Designing a minibinder for a Spirochaetales HPt domain

A tyrosine sits at the end of one of this target's helices, with a second tyrosine just beyond it in a loop. The target is an HPt domain-containing protein from a Spirochaetales bacterium, and its partner here is a helical minibinder of 78 residues. Every structure and outcome below is a computational prediction, with no measurement behind it.

Target sequence: MHAVEEHHRFDKLIRKYYCDQQMIRELLKILVRDLPNSLHELEAGLMETNVAKVRKAAHSLANISGTVLESEILDLARKVEYACASQNLKEAELYLPPLRERVSELCVDAGKFLQVS

Starting binder: MTNKELVEKAKELFNRIEKSGFKDKELIKEFSDVMNELPKTSKARGIFDVLKPALDGELASLAFKFTNKYLNEYLKKL

Folding the sequences together gives this model.
């Protein structure tokens, strides 16, 4: 067995879905569309000081990221939800930069995967 | 119930869930109960186990569509 070279970011997801390329493509298309939209809604909620809007957007991010097995985004989204339950938008704001970075990276990687598979 | 009977029941429940617009919580619970009786080694059960959290969210229709695909494939082998 040769040394492990580069692992595709979606290897775990592909394995869990029995290498079903059609299913993986459908999930990733939804991810690329919906994660940025939910993140935008979260940002808008923060700008509006609208806790319910932030919490709803974070809930959507958690659901989508969990479905595609993206645990770090899921964990960050849950932290935003928790902060909103405490009415603590300042804490919720602290999670926005890492959420933006992780979502951006994921969507770039998903776009590349969709172009070649 | 046999595995074939379980699959046929799950597919019947899927059809009713789809007609309800994926909002009938009682039917979704029944579907989940039936899927939990399928062998953990079946692909249909494996997909259901992964997608179970999505059944109550925005991706419910997709989760059910994927699960039903593998139910159809399993039925062909039974």
């Amino acid at each position: 067995m040769h040394a492990v070279e580069e692992h595709h970011r979606f290897d775990k997801l592909i394995r869990k879905y029995y290498c079903d390329q059609q299913m993986i493509r459908e999930l990733l298309k939804i991810l690329v569309r919906d994660l940025p939209n939910s993140l935008h809604e979260l940002e808008a909620g923060l700008m509006e000081t609208n806790v319910a809007k932030v919490r709803k957007a974070a809930h959507s991010l958690a659901n989508i990221s969990g479905t595609v097995l993206e645990s770090e985004i899921l964990d960050l989204a849950r932290k935003v939800e928790y902060a909103c339950a405490s009415q603590n938008l300042k804490e919720a704001e602290l999670y926005l930069p890492p959420l933006r970075e992780r979502v951006s990276e994921l969507c770039v990687d998903a776009g590349k995967f969709l172009q070649v598979s | 119930m046999t595995n074939k009977e379980l699959v046929e029941k799950a597919k019947e429940l899927f059809n009713r869930i789809e007609k309800s617009g994926f909002k009938d919580k009682e039917l979704i619970k029944e579907f989940s109960d039936v899927m939990n009786e399928l062998p953990k080694t079946s692909k249909a059960r494996g997909i259901f186990d992964v997608l179970k959290p999505a059944l109550d969210g925005e991706l419910a229709s997709l989760a059910f569509k994927f699960t039903n695909k593998y139910l159809n494939e399993y039925l062909k082998k039974l």

The binder's third helix lies against the target's Lys16, Tyr17 and Tyr18. Its fourth helix covers target Met23, Leu27 and Ile30 and reaches the acidic Asp20 and Glu26. Each design makes substitutions in the best binder so far, the incumbent, and is compared with it.

Design 1. I47Y+K65R changes both helices. Binder Ile47 rests against target Tyr17 and Tyr18, while binder Lys65 forms a salt bridge with target Glu26. Predicted affinity decreases, and the starting binder stays. The variant has no reliable placement on the target. Arginine keeps the positive charge, so crowding by the new tyrosine is a plausible cause, but the two substitutions cannot be separated.

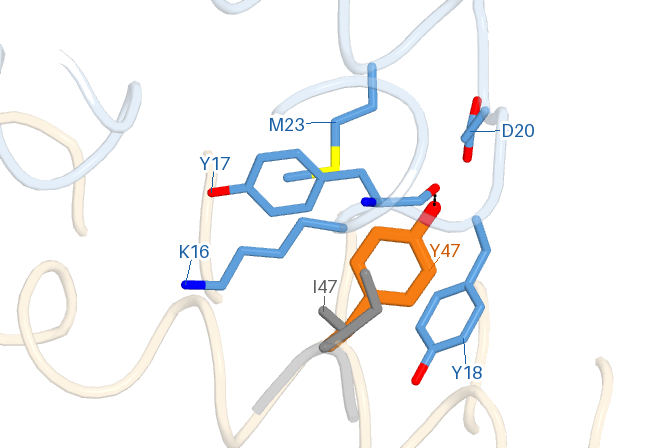
I47Y near target Tyr17 and Tyr18, with the old side chain in gray, the new one in orange and target residues in blue. The close-ups each come from a single predicted structure, whose polar contacts are dashed; a bond that most other predictions lack is treated as absent in the text.

Design 2. F66R replaces a ring on the binder's fourth helix that lies across target Met23, Glu26 and Leu27. The predicted effect is negative, and the model finds no convincing binding position. Arginine could in principle pair with Glu26, but that apparently cannot replace a ring covering a largely nonpolar patch.

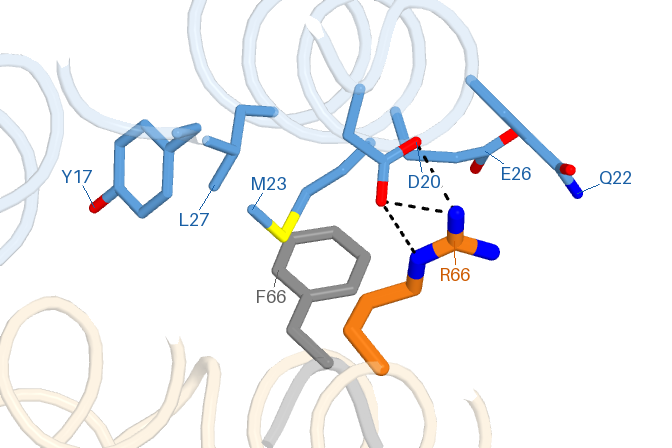
F66R beside target Met23, Glu26 and Leu27.

Design 3. One turn further along, Y70L replaces a binder tyrosine that contacts target Tyr18 and Met23 and hydrogen-bonds to Asp20. It underperforms in silico, with no trustworthy complex to inspect. Leucine is hydrophobic but has neither the flat ring nor the hydroxyl, and this position probably relies on one or both.

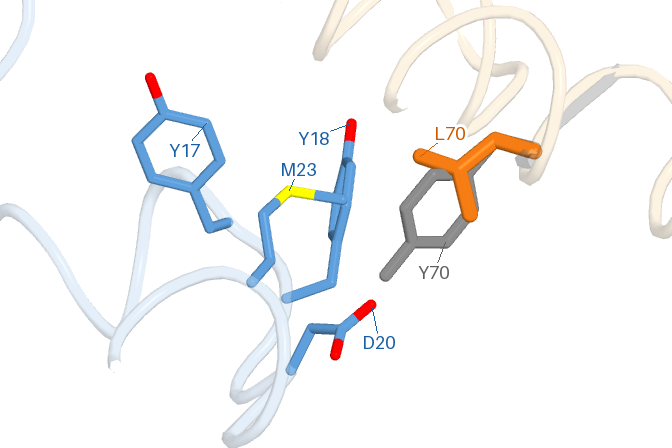
Y70L, laid onto the earlier design's pose, near target Tyr18, Asp20 and Met23.

Design 4. N3D+E12D+L59P alters two first-helix residues that make no steady target contact, along with the binder's loop residue Leu59, which touches target Ile30, Ile64 and Thr67. The result is a predicted loss, and the docking is uncertain. Proline shortens the side chain and constrains the loop, making it the likeliest culprit, though the aspartates could also unsettle the binder's fold.

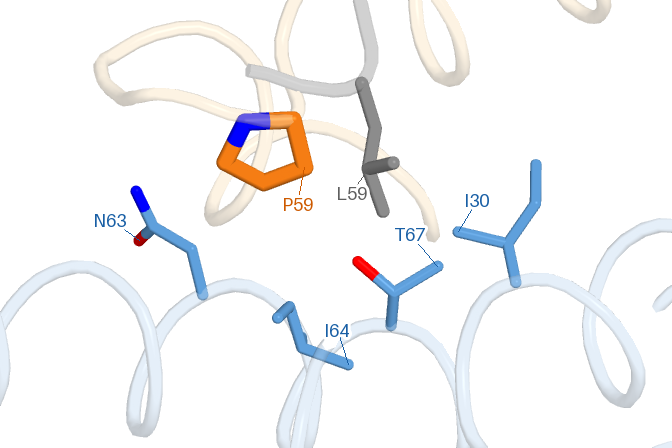
L59P among target Ile30, Ile64 and Thr67.

Design 5. F66D returns to the binder ring over target Met23, Glu26 and Leu27. It comes out behind in the prediction, without a dependable binding mode. Aspartate would leave the patch uncovered and put a negative charge beside Glu26. Since both charges have now lost here, the position seems to favor an uncharged ring.

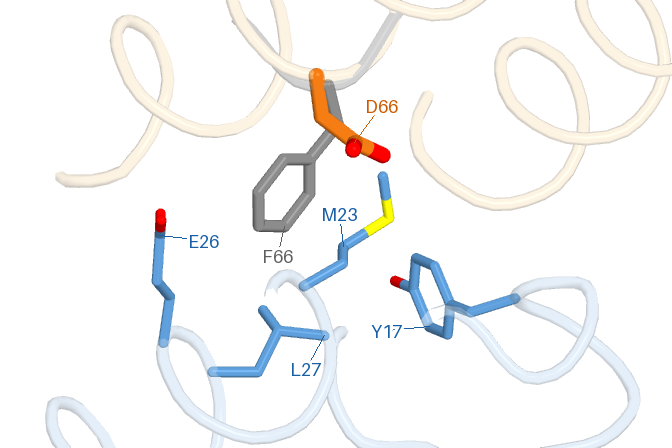
F66D, laid onto the earlier design's pose, near target Met23, Glu26 and Leu27.

Design 6. In K43R+P53M+L62V, the outgoing binder residues are Lys43, against target Tyr18; Pro53, with no steady partner; and Leu62, against target Leu27 and Ile30. Predicted affinity increases, and this becomes the incumbent. Arg43 keeps Tyr18, Val62 keeps only Ile30, and Met53 reaches target Gly66. The contact with target Thr67 passes from binder Leu59 to Leu51. Glycine leaves room for a side chain to settle on the target helix, and removing proline may steady the binder's own helix, but no single substitution can claim the credit.

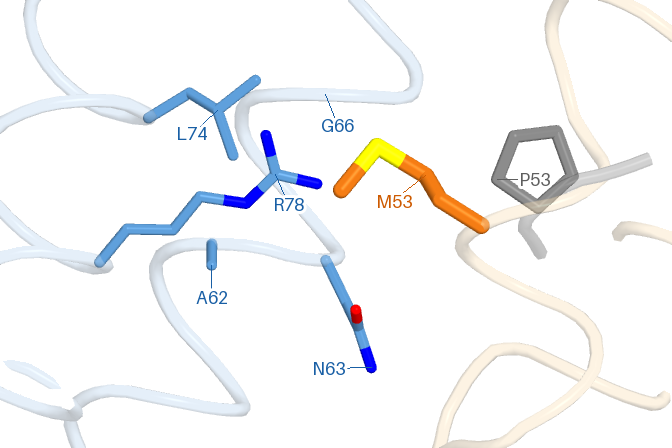
P53M near target Asn63, Gly66 and Leu74.

Design 7. V50I+L59V enlarges binder Val50, which touches target Lys16 and Tyr17, and shrinks binder Leu59, now against target Ile64. Predicted affinity is essentially unchanged, so neither is kept. Ile50 has the same partners as valine, and Val59 only grazes target Ile30, Asp34 and Ile64. Extra nonpolar bulk at position 50 seems to add little, unless the two effects cancel.

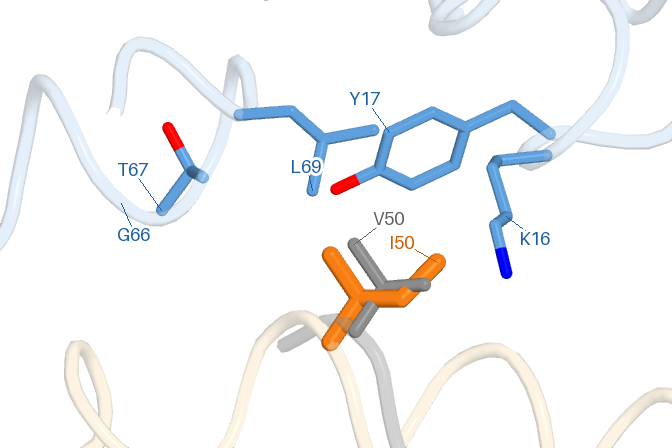
V50I beside target Lys16 and Tyr17.

Design 8. V50N puts an amide in place of the same binder valine beside target Lys16 and Tyr17. The predicted gain is large, and Asn50 is carried forward. Its side chain hydrogen-bonds to the backbone of Lys16, and its own backbone bonds to Tyr17, against which it still rests. Backbone carbonyls near the end of a helix often lack partners, and asparagine can probably satisfy one as valine and isoleucine cannot. That appears to outweigh the loss of binder Leu51's contact with target Thr67 and binder Phe66's with target Leu27.

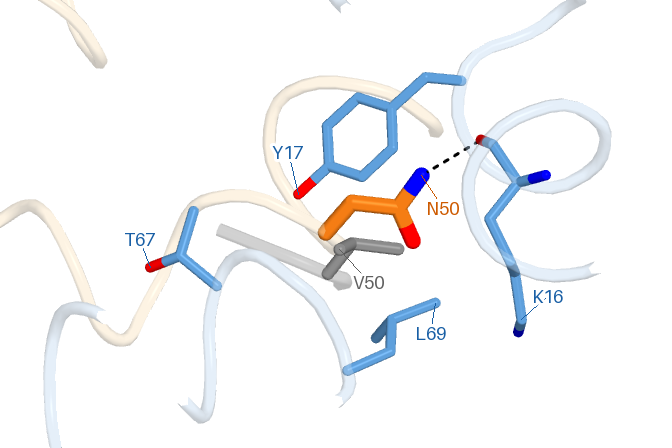
V50N next to target Lys16 and Tyr17.

Design 9. R43E+L51V+D56E changes binder Arg43 and Leu51, which touch target Tyr18 and Tyr17 respectively, and the loop's Asp56, which hydrogen-bonds to target His59 and, through its backbone, to Asn63. The predicted effect is negative, and the incumbent stands. Glu43 and Val51 keep their tyrosine partners, but Glu56 loses both bonds and merely brushes Asn63. The longer acid may fit the loop poorly, although the charge reversal and the smaller valine could contribute.

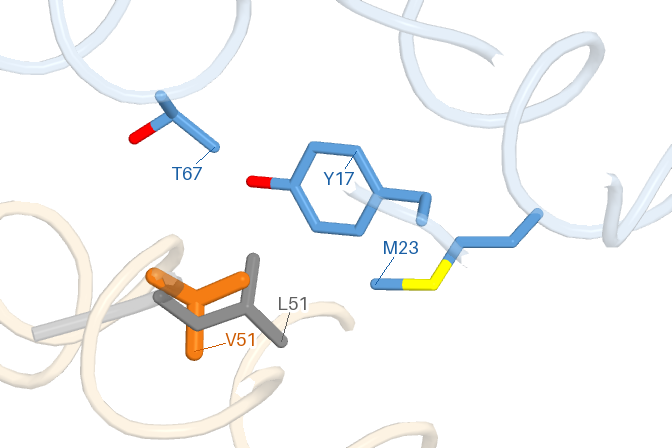
L51V near target Tyr17, Met23 and Thr67.

Design 10. M53A+E58F swaps binder Met53, which lies over target Gly66, and Glu58, a loop residue at the fringe of target Ser38 and Ser60. The pair underperforms in silico. Phe58 settles against target Ile30, Asp34, Ser60 and Ile64, while Ala53 leaves Gly66 and only skims Asn63. Giving up the methionine may cost more than the ring earns, or the ring may sit poorly beside a charged aspartate.

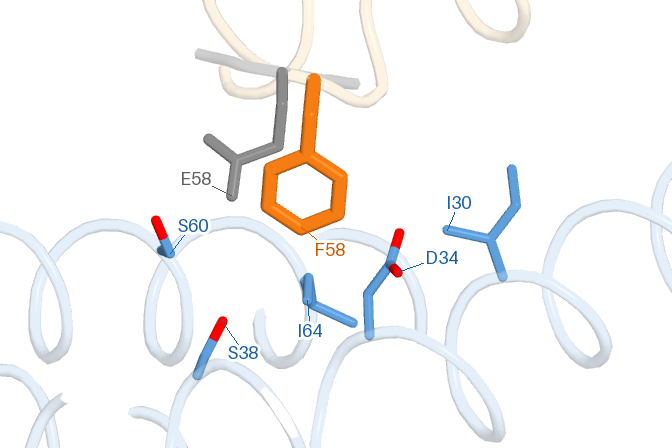
E58F among target Ile30, Asp34, Ser60 and Ile64.

Design 11. L51W+A54Y puts aromatics into the binder's third helix, where Leu51 touches target Tyr17 and Ala54 just reaches target Thr67. Predicted affinity decreases sharply. Trp51 hydrogen-bonds to Tyr17 and also contacts target Leu27 and Thr67, and Tyr54 covers target Gly66 and Thr67. However, binder Asn50 loses its backbone bond to Tyr17, and Met53 comes off Gly66. The rings seem to win their contacts by displacing more valuable ones.

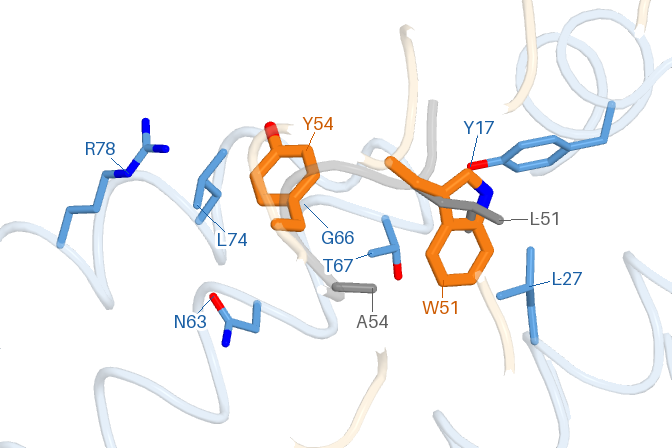
L51W+A54Y near target Tyr17, Leu27, Gly66 and Thr67.

Design 12. D56F+G57I+F66I replaces binder Asp56, bonded to target His59 and Asn63; Gly57, which has no steady contact; and Phe66, against target Met23 and Glu26. It comes out far behind in the prediction, and the binder cannot be placed with confidence. Losing a polar anchor, a flexible loop glycine or the aromatic ring could each be responsible.

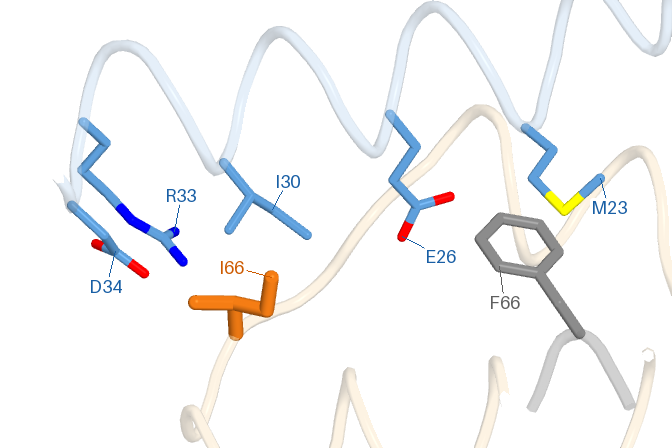
F66I, laid onto the earlier design's pose, near target Met23, Glu26 and Ile30.

Design 13. G46Y adds a side chain to the binder's third helix, where glycine makes only faint contact with target Tyr18. The predicted loss is large. Tyr46 lies against target Lys16 and Tyr18 and hydrogen-bonds to the Lys16 backbone, while binder Asn50 gives up that backbone and engages the lysine's side chain. Binder Phe66 also picks up target Gln22. The tyrosine appears to compete with Asn50, again suggesting that the asparagine's geometry matters more than added contact.

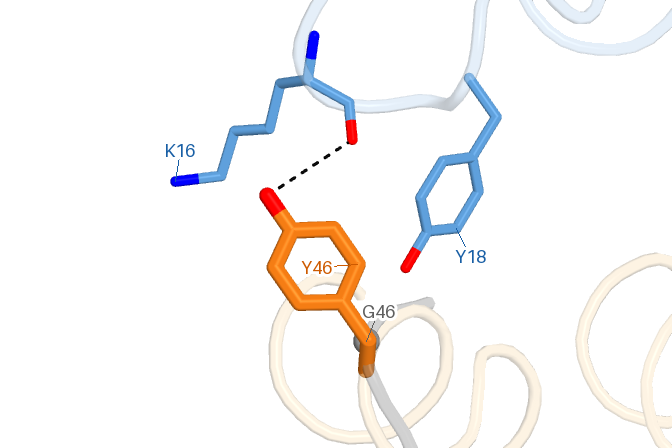
G46Y beside target Lys16 and Tyr18.

Design 14. E58H changes only the binder glutamate that grazes target Ser38 and Ser60. In the prediction it draws level with the incumbent, and it is not kept. His58 hydrogen-bonds to target Asp34 and touches Ile64. These contacts do not explain the tie, though an exposed bond may gain little over bonding to water.

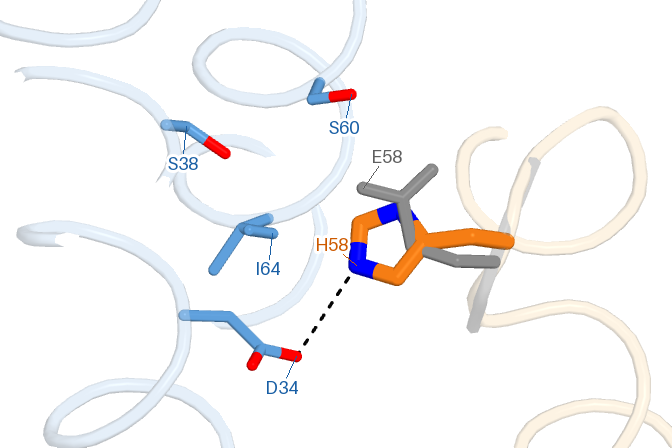
E58H near target Asp34, Ser60 and Ile64.

Design 15. F66Y+T67I adds a hydroxyl to the binder ring over target Met23 and Glu26 and replaces the neighboring binder Thr67, which has no steady target contact. It outperforms the incumbent in silico and takes its place. Tyr66 keeps both partners, adds Gln22 and hydrogen-bonds to Glu26, while binder Leu59 regains target Thr67. Ile67 stays clear of the target. Keeping the ring while offering the acid a donor is the likely advantage, though isoleucine could help within the binder.

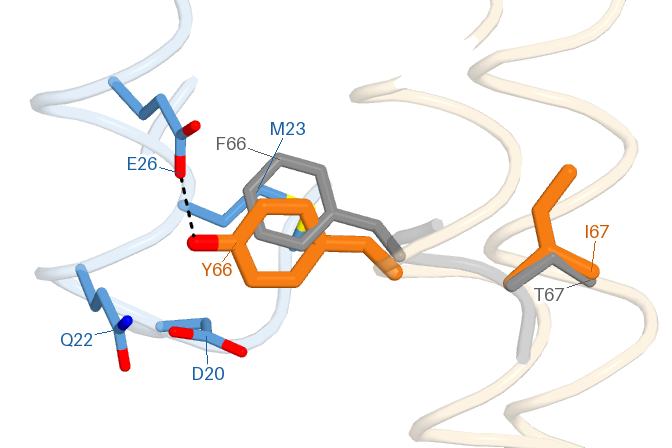
F66Y+T67I, with target Gln22, Met23 and Glu26.

Design 16. L59I+A60I changes binder Leu59, now touching target Ile30, Ile64 and Thr67, and Ala60, which starts the fourth helix and has no steady partner. The predicted effect is positive, and both substitutions join the incumbent. Ile59 retains only Ile30, and Ile60 makes no lasting target contact. The contacts do not account for the gain, which may come from a better-supported binder loop.

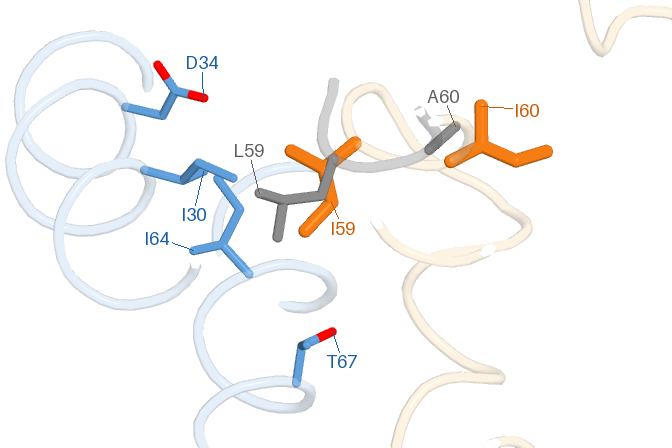
L59I+A60I near target Ile30, Ile64 and Thr67.

Design 17. M53F+G57A replaces binder Met53, now spanning target Gly66 and Leu74, and the loop's Gly57, in slight contact with target Asn63. Predicted affinity decreases, so the incumbent holds. Phe53 keeps both partners and adds Asn63, Ala57 still just brushes Asn63, and the backbone of binder Ala54 gains a hydrogen bond to target Thr67. Nothing in those contacts explains the loss. The rigid ring may fit less well than methionine, or the loop may need glycine's freedom.

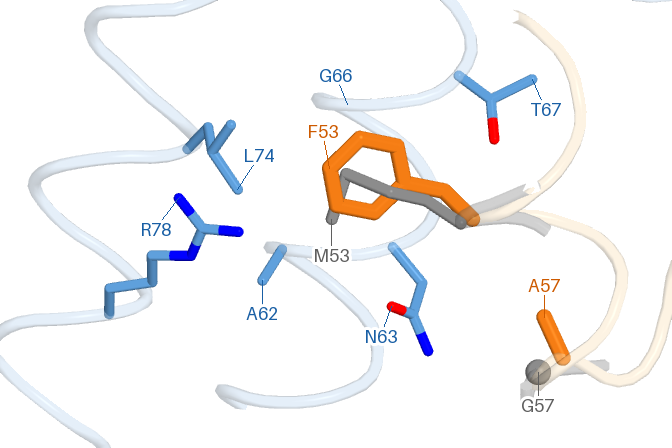
M53F+G57A near target Asn63, Gly66, Thr67 and Leu74.

The best binder overall is design 16, carrying K43R+V50N+P53M+L59I+A60I+L62V+F66Y+T67I. Its predicted affinity is far higher than the starting binder's, and its interface is modelled with confidence.

Final binder: MTNKELVEKAKELFNRIEKSGFKDKELIKEFSDVMNELPKTSRARGIFDNLKMALDGEIISVAFKYINKYLNEYLKKL

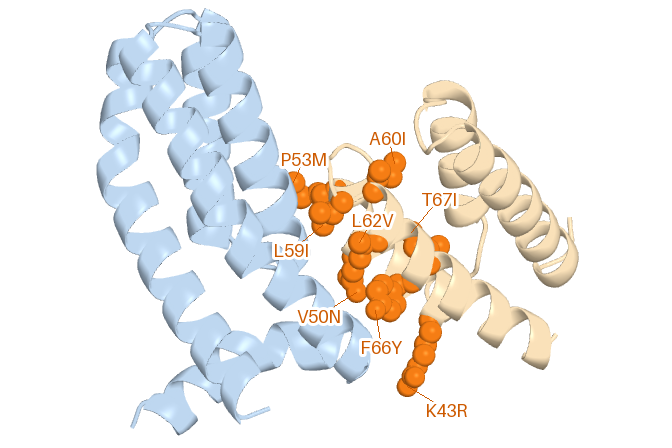
The final complex, with the target in pale blue, the binder in pale orange and side chains that differ from the start as orange spheres.

Around the target's Lys16, Tyr17 and Tyr18, the predictions favor a small amide at binder position 50, bonded to the Lys16 backbone. This is the clearest gain from a single substitution. Ile47 and Leu51 supply medium-sized nonpolar contacts beside it, Arg43 lies against Tyr18, and Gly46 leaves room.

Along the target's Asp20, Met23 and Glu26, they favor tyrosines at binder positions 66 and 70, each combining a ring with a hydrogen bond to an acid. Lys65 and Lys69 add salt bridges to Glu26 and Asp20. With less certainty, since these were changed in groups, they favor binder Met53 over target Gly66 and Leu74, Ile59 and Val62 against target Ile30, and Asp56 and Gly57 in the loop near target His59 and Asn63.

The predictions argue against a charge at binder position 66, leucine at 70, proline in the loop, and large rings that crowd Asn50. On this target, they favor well-placed hydrogen bonds with modest packing around them over simply adding contact.